# Mutations in a minibinder modelled against dihydroneopterin aldolase/epimerase

The starting design is a 94-residue minibinder directed at the bifunctional dihydroneopterin aldolase/dihydroneopterin triphosphate 2'-epimerase of an unclassified *Candidatus* Xiphinematobacter. All structures and binding outcomes here are computational predictions, and none comes from an assay.

Target sequence: MLEFPAEPQLSPFSVLEDDVIQIQGLSVCTRIGTTEEEHLFHQHLLLDLQIQPQSPFSAQKSTQPSVDYSALAQRIRSLCAVGQWRLMETLAAEISDTLLLEFPVKRLTLRIRKFVLPYAEFVAVQTTRER

Starting design: SELEEIIEEIVEFVESAVEINKDRDFSSSIEFSKKKKDGGFFRITVSISKNGDTAKLKFTVEDEDGEDVDEYESTIEEMLENLEDYVRKALKKN

This is the structural model for those sequences.
Amino acid sequence: MLEFPAEPQLSPFSVLEDDVIQIQGLSVCTRIGTTEEEHLFHQHLLLDLQIQPQSPFSAQKSTQPSVDYSALAQRIRSLCAVGQWRLMETLAAEISDTLLLEFPVKRLTLRIRKFVLPYAEFVAVQTTRER
Amino acid sequence: SELEEIIEEIVEFVESAVEINKDRDFSSSIEFSKKKKDGGFFRITVSISKNGDTAKLKFTVEDEDGEDVDEYESTIEEMLENLEDYVRKALKKN
Repeated sequence: MLEFPAEPQLSPFSVLEDDVIQIQGLSVCTRIGTTEEEHLFHQHLLLDLQIQPQSPFSAQKSTQPSVDYSALAQRIRSLCAVGQWRLMETLAAEISDTLLLEFPVKRLTLRIRKFVLPYAEFVAVQTTRER
Repeated sequence: SELEEIIEEIVEFVESAVEINKDRDFSSSIEFSKKKKDGGFFRITVSISKNGDTAKLKFTVEDEDGEDVDEYESTIEEMLENLEDYVRKALKKN
């Protein structure tokens, strides 16, 4: 059973046994917050993703990936660049819905870190979705 | 105050997670990473998981080594009733 690398993790889900694509530290800018002042500027967020493809790598043709992770990352950045959200939970849900709809993903864990609270180094929201 | 702001963020997270996911099973968490008074870091995490009609919440405080300092598991109502005490204790200890 594999855990996410590098950090002590308190993830409530078990690491999937096989093929996982990890994107760590994906930088996005978006308008997020509960006030109109917060929506005047884009805020910088860091996203971490663990993606289980619908098909294992061994079942795919050797020249074709199951999940185009470059296209996936670009889709997230585009979504964030044009949208506005009140809550991190809503952003996480919208990203998750979009990825599950447009990419061959069986299971997705998404973590969003926001760096604006004066009393914390960051606040993070994590969610796990399956098809 | 810091205490009040953390409580408000947690309550908002729990309420929004339940509403967003009212028609599906789900697992989500909110985490605050903070520096300890004596150096190092600790984390306050509230996680919620729903399977069918049953939702469970877990409040966890861990140090930088991943060792649990405090852990409480409850229903949503019980968590909200005791949240201030849990957060206050975590901030005082660390």

The binder's first strand pairs with target residues Glu121 to Thr128 through backbone hydrogen bonds, extending the target's sheet. Its first helix lies alongside, with Glu2, Glu5 and Ile6 against target loop residue Tyr119, and Phe13, Ser16 and Ile20 against target helix residue Glu89.

Every mutation is in the binder. Each variant is built on and compared with the current lead, the best design up to that point.

## p.Ser27Ile

The p.Ser27Ile variant scores above the starting design and becomes the current lead. This first-strand position keeps its backbone pairing with target Thr128 but loses a hydrogen bond to target Thr127. The contacts do not explain the gain, although β-branched isoleucine favors strands and may steady this one.

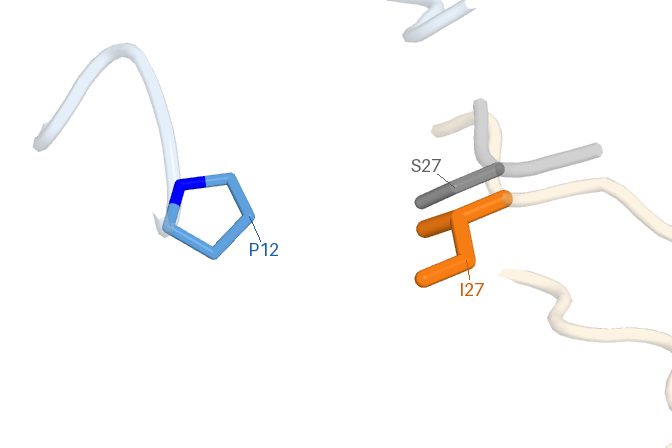
Close-up of p.Ser27Ile near target Pro12, with the old side chain in gray, the new one in orange and target residues in blue. Each close-up shows one of several predicted models, with close polar atoms joined by dashes; the text goes by what most predictions agree on, which may be fewer bonds.

## p.Ser29Tyr

The predicted effect of p.Ser29Tyr is strongly negative. Serine pairs with target Gln126 through the backbone; tyrosine preserves this, rests against Gln126 and adds a hydrogen bond to it. Binder Glu5 and Phe13 also gain hydrogen bonds. These additions leave the decline unexplained, though a bulky ring may be hard to accommodate here.

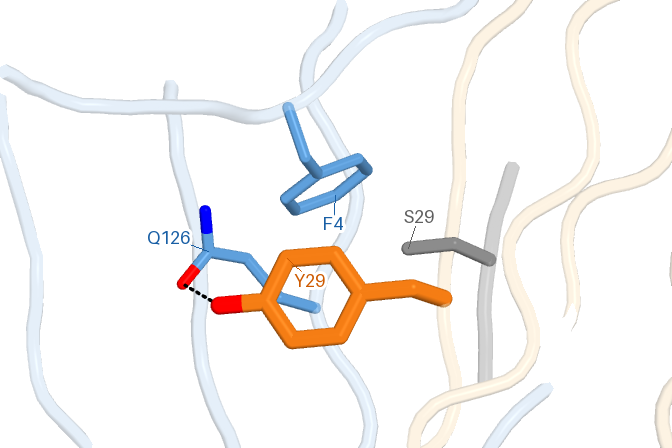
Position 29 in p.Ser29Tyr, with target Phe4 and Gln126.

## p.Arg24Glu

With p.Arg24Glu, the design is predicted to bind much worse. Arg24, in the loop before the first strand, lies against target Arg129 despite their like charges. Glutamate would seem the natural partner, yet it only grazes Arg129 and forms no salt bridge. Arginine's reach or its role in the loop may outweigh the repulsion.

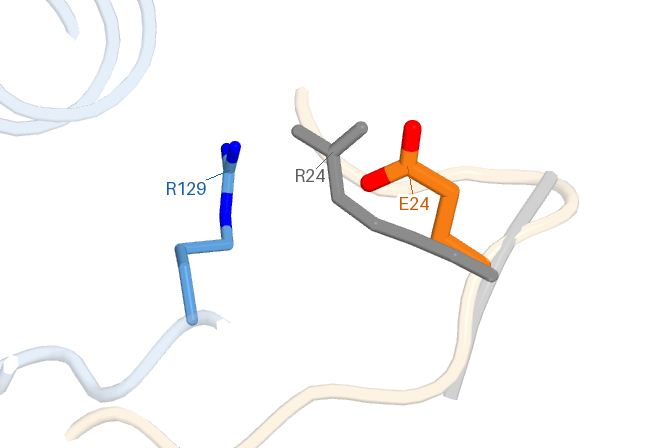
The p.Arg24Glu mutation beside target Arg129.

## p.Lys35Tyr

The p.Lys35Tyr variant scores below the current lead. Tyrosine makes fuller contact with target Glu121 than lysine does, and binder Ser33 gains a hydrogen bond to that residue. However, the pose shifts and binder Phe41 loses its contact with Glu121. Removing a positive charge beside this acidic residue may contribute.

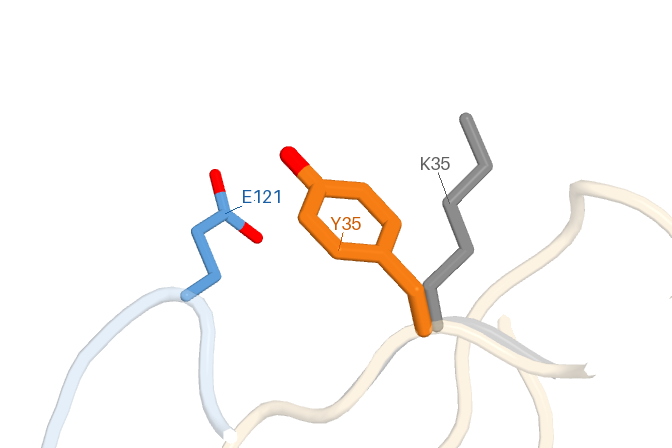
Close-up of p.Lys35Tyr and target Glu121.

## p.Phe13Met

The p.Phe13Met mutation is predicted to be strongly deleterious. Phe13 extends from the first helix to target Glu89 and Val125, bridging a helix and a strand. With methionine, the binder cannot be placed reliably, which suggests that a flexible hydrophobic chain is a poor substitute for the broad, rigid ring.

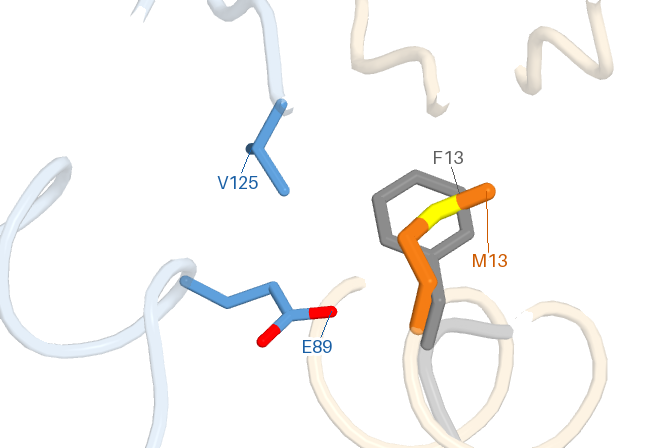
The site of p.Phe13Met, with target Glu89 and Val125.

## p.Phe41Leu

With p.Phe41Leu, the modelled interface improves, and this variant becomes the current lead. In the second strand, phenylalanine rests against target Glu121, whereas leucine only brushes it. Binder Phe32 also loses contact with target Leu117. Reduced contact does not account for the gain, but a smaller side chain may fit more easily.

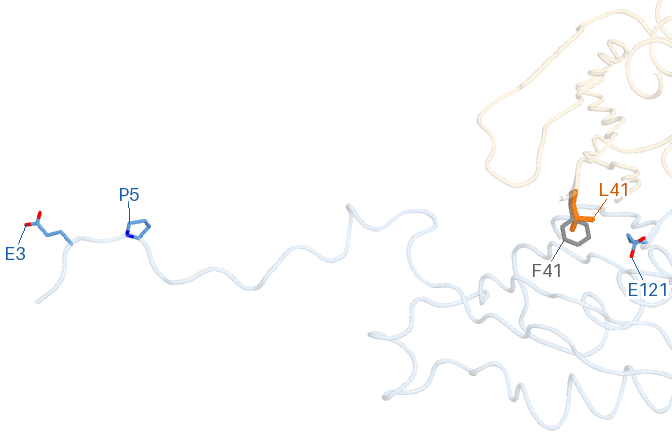
The p.Phe41Leu mutation among target Glu3, Pro5 and Glu121.

## p.Ser33Pro

The p.Ser33Pro variant is predicted to bind worse. Serine makes backbone hydrogen bonds with target Glu121 and Phe122. Proline touches both but, lacking an amide hydrogen, retains only the pairing with Glu121. The pose shifts and binder Phe32 leaves target Tyr119. New contacts from binder Glu5 and Glu31 apparently cannot offset the interrupted sheet.

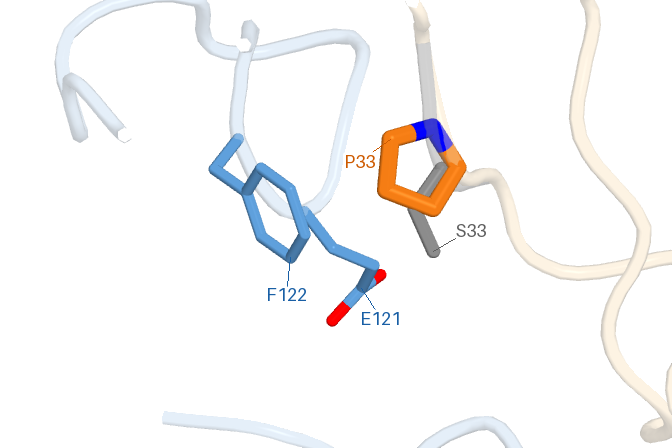
Close-up of p.Ser33Pro with target Glu121 and Phe122, the old binder superimposed on the new pose.

## p.Glu2Phe and p.Ile27His

Together, p.Glu2Phe and p.Ile27His score far below the current lead. Position 2 still meets target Tyr119 and position 27 still pairs with target Thr128, but the pose shifts and binder Lys34 loses contact with target Ala120. Histidine favors strands less than isoleucine does, although neither mutation can be singled out.

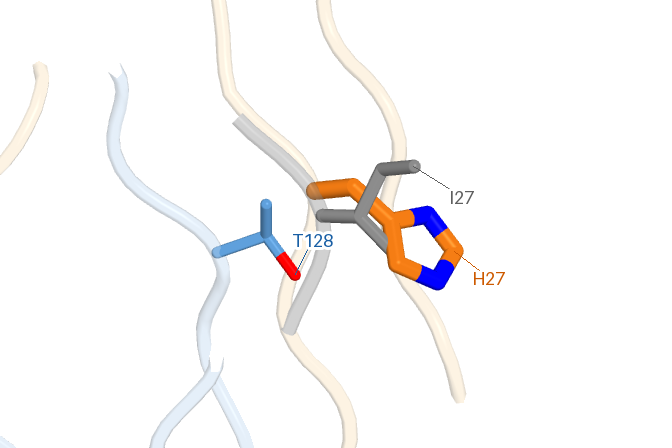
The p.Ile27His mutation beside target Thr128.

## p.Phe26Trp, p.Ser29Asn, p.Glu31Leu and p.Phe32Tyr

The combination of p.Phe26Trp, p.Ser29Asn, p.Glu31Leu and p.Phe32Tyr has a strongly negative predicted effect. No reliable binding arrangement emerges. In the current lead, Phe26 has no persistent target contact, Ser29 pairs with target Gln126, Glu31 forms a salt bridge with target Arg111, and Phe32 lies against target Tyr119 and Val123. Leucine cannot form that bridge, but any of these first-strand changes could be responsible.

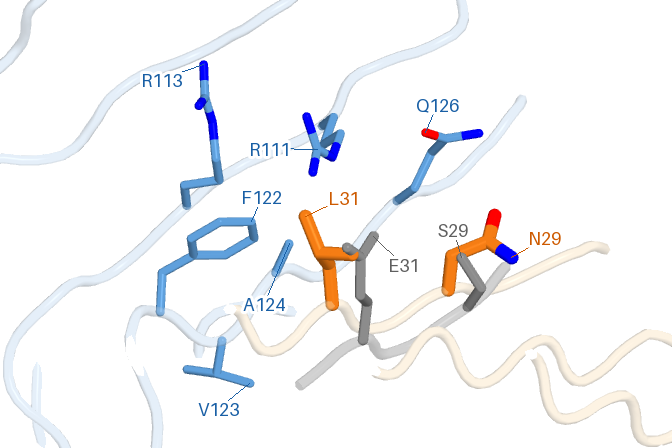
The p.Glu31Leu and p.Ser29Asn mutations superimposed on the earlier pose, with target Arg111, Arg113, Phe122, Val123, Ala124 and Gln126.

## p.Ala17Val, p.Lys35Arg, p.Ser47Gly and p.Ser49Thr

Jointly, p.Ala17Val, p.Lys35Arg, p.Ser47Gly and p.Ser49Thr are predicted to be beneficial, and all pass into the current lead. Valine reaches from the first helix to target Glu89, which alanine does not. Arginine turns lysine's simple contact with target Glu121 into a salt bridge, and binder Arg43 now meets target Phe4. Second-strand positions 47 and 49 make no lasting target contact before or after. The new contacts are plausible contributors, but no mutation is isolated.

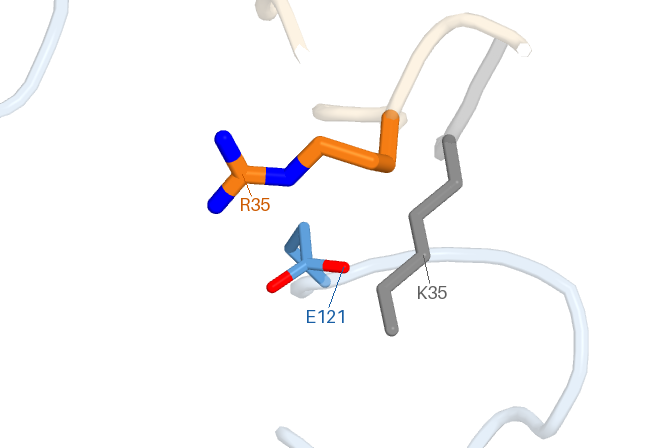
Close-up of p.Lys35Arg and target Glu121.

## p.Glu2Tyr and p.Phe42Asp

With p.Glu2Tyr and p.Phe42Asp, the modelled interface deteriorates. Tyrosine maintains contact with target Tyr119, while aspartate gives up a marginal second-strand contact with target Phe4. The pose shifts: binder Ile27, Glu31 and Phe32 gain packing, but Lys34 detaches from target Tyr119 and Ala120, and Arg35 loses its salt bridge. Either mutation could be loosening this end of the first strand.

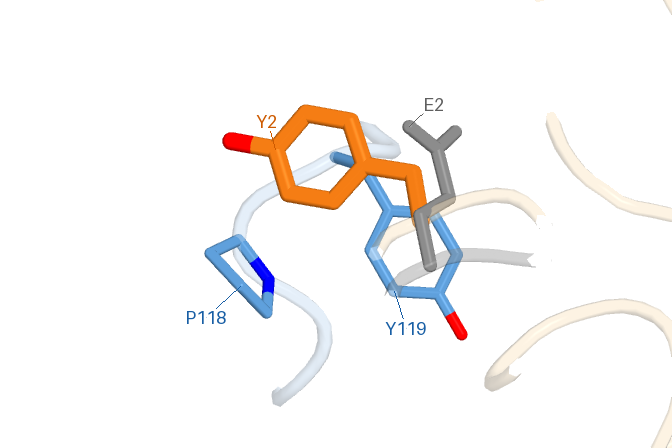
The p.Glu2Tyr mutation near target Pro118 and Tyr119.

## p.Glu2Ile and p.Glu31Met

The variant carrying p.Glu2Ile and p.Glu31Met scores below the current lead. Isoleucine still touches target Tyr119. Methionine keeps the backbone pairing with target Ala124 but replaces the salt bridge to target Arg111 with uncharged contact. Binder Phe32 regains target Leu117, while binder Phe13 loses target Glu89. The missing charge pair is a plausible cause, though not separable from the change at position 2.

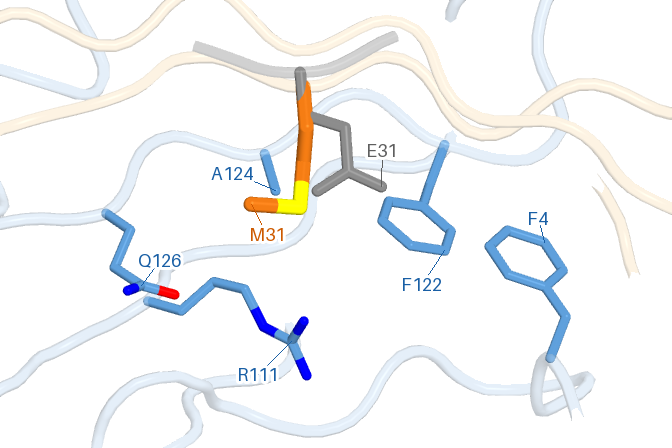
Close-up of p.Glu31Met with target Phe4, Arg111, Phe122, Ala124 and Gln126.

## p.Ser28Trp and p.Lys34Ile

The design with p.Ser28Trp and p.Lys34Ile is predicted to bind better and becomes the current lead. Ser28 offers hydrogen bonds to target Gln126 and Thr127. Tryptophan keeps a bond to Thr127 and spreads across target Glu89, Ala92 and Thr127, between helix and strand. Ile34 lacks lysine's hydrogen bond to the target Tyr119 backbone and only skims that loop.

The pose shifts, with binder Glu5 and Ile27 gaining hydrogen bonds while Ser16 and Val17 loosen from target Glu89. Burial of the indole ring may drive the gain, but the mutations are only evaluated together.

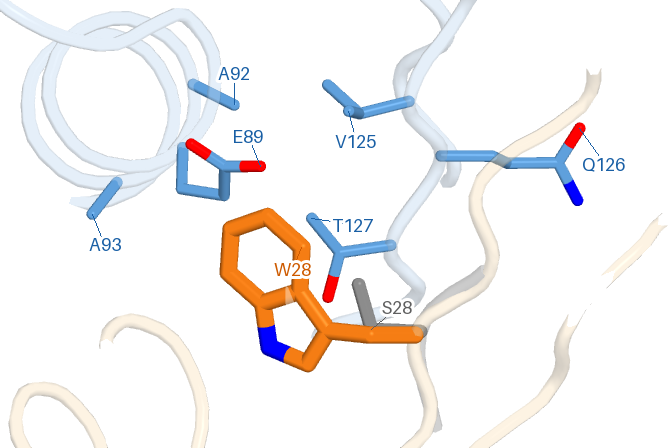
The p.Ser28Trp mutation with target Glu89, Ala92, Ala93, Val125, Gln126 and Thr127.

## p.Glu5Gln

The p.Glu5Gln mutation is predicted to be neutral and is not retained. Like glutamate, glutamine lies against target Tyr119 and hydrogen-bonds to it, and it also reaches target Leu117. This helix position appears not to require a charge.

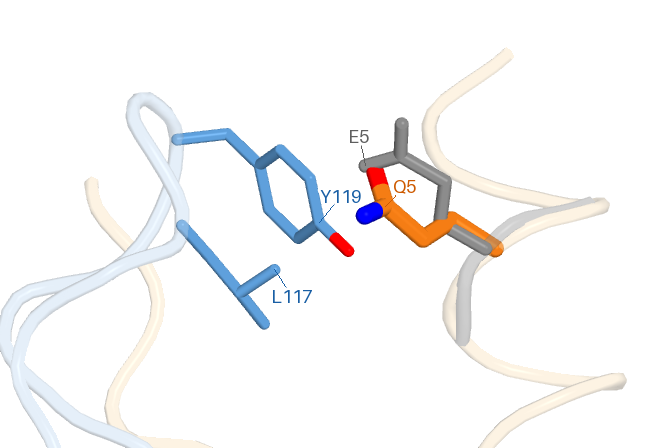
Position 5 in p.Glu5Gln, with target Leu117 and Tyr119.

## p.Glu12Leu

The p.Glu12Leu variant scores far below the current lead. Glu12, in the first helix, rests against target Leu87. Leucine might be expected to suit that hydrophobic neighbor, but it makes no persistent target contact and may instead be left exposed to solvent.

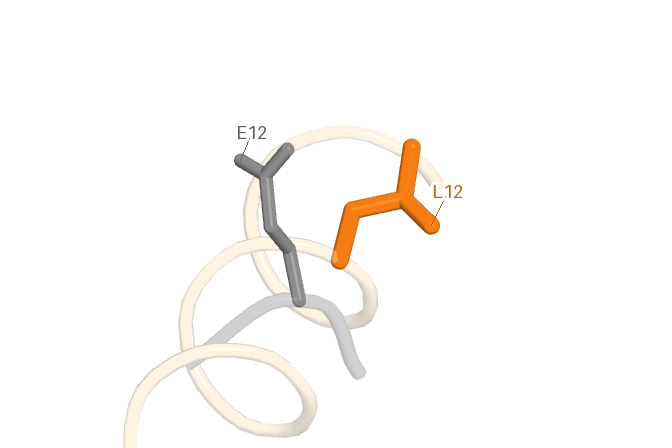
Close-up of p.Glu12Leu, with the old binder superimposed on the new pose and no target residue near enough to draw.

## p.Glu12Lys

With p.Glu12Lys, the design is predicted to bind about as well as the current lead, which stays in place. Lysine also gives up target Leu87 and only grazes target Thr34, while binder Ser16 regains a hydrogen bond to target Glu89. Lost Leu87 contact alone is therefore unlikely to explain the leucine result; a long, hydrophilic side chain may matter more.

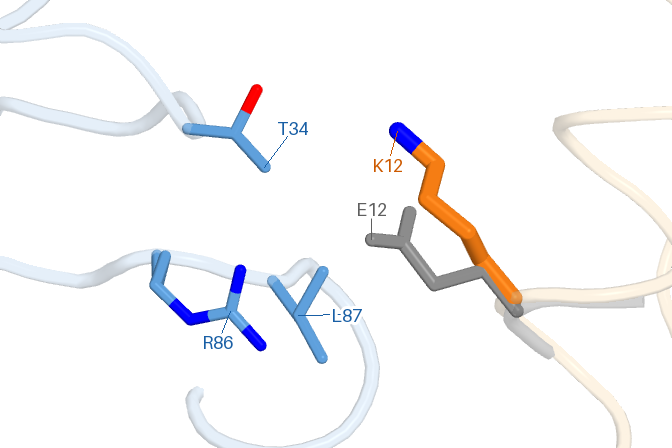
The p.Glu12Lys mutation near target Thr34, Arg86 and Leu87.

## p.Ser16Lys

With p.Ser16Lys, the modelled interface deteriorates sharply. Serine sits lightly against target Leu87 and Glu89. Lysine forms no salt bridge with Glu89, merely brushing it and target Thr34. The pose shifts, and binder Glu9 and Ile10 replace Glu2 and Glu5 at target Tyr119, suggesting that the longer side chain displaces the helix.

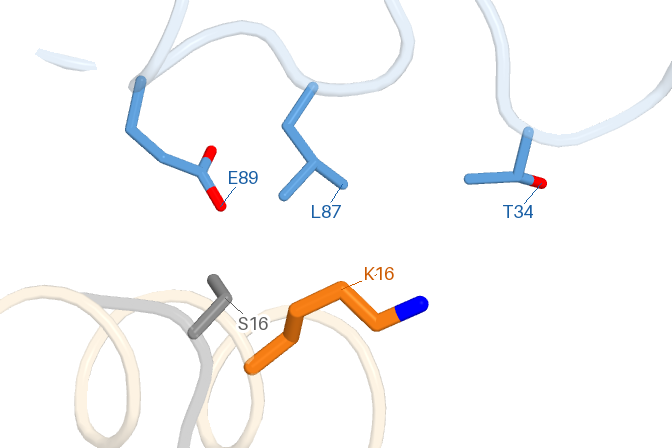
Close-up of p.Ser16Lys with target Thr34, Leu87 and Glu89, the old binder superimposed on the new pose.

## The final design and what the target favors

The best design carries p.Ala17Val, p.Ser27Ile, p.Ser28Trp, p.Lys34Ile, p.Lys35Arg, p.Phe41Leu, p.Ser47Gly and p.Ser49Thr. It is predicted to bind far better than the starting design, with a confidently modelled interface.

Final sequence: SELEEIIEEIVEFVESVVEINKDRDFIWSIEFSIRKKDGGLFRITVGITKNGDTAKLKFTVEDEDGEDVDEYESTIEEMLENLEDYVRKALKKN

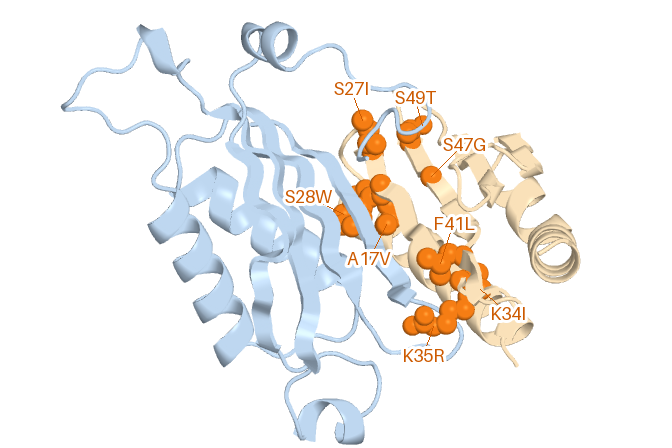
The final complex, with the target in pale blue, the binder in pale orange and side chains that differ from the start as orange spheres.

The predictions favor an unbroken binder strand paired with target Glu121 to Thr128. Along it, they support isoleucine at 27, serine at 29 and 33, and hydrophobic Ile30 and Phe32 against target Val123. Less certainly, they favor tryptophan at 28 between the target's helix and strand, and glutamate at 31 opposite target Arg111. Arginine is retained at 35, although in the final pose it meets target Tyr119 and Ala120 rather than forming a salt bridge.

In the binder's helix, the models prefer aromatic Phe13 against target Glu89 and Val125, a small residue at 16, a hydrophilic one at 12, and glutamate or glutamine at 5 beside target Tyr119. Elsewhere, they favor arginine at 24 and leucine at 41.

The predictions argue against proline at 33, tyrosine at 29 or 35, methionine at 13 and leucine at 12. Hydrophobic replacements at 2 appear only in lower-scoring combinations, so their own effect is uncertain. Charge matching by proximity alone, as with glutamate at 24 or lysine at 16, is strongly disfavored in these models.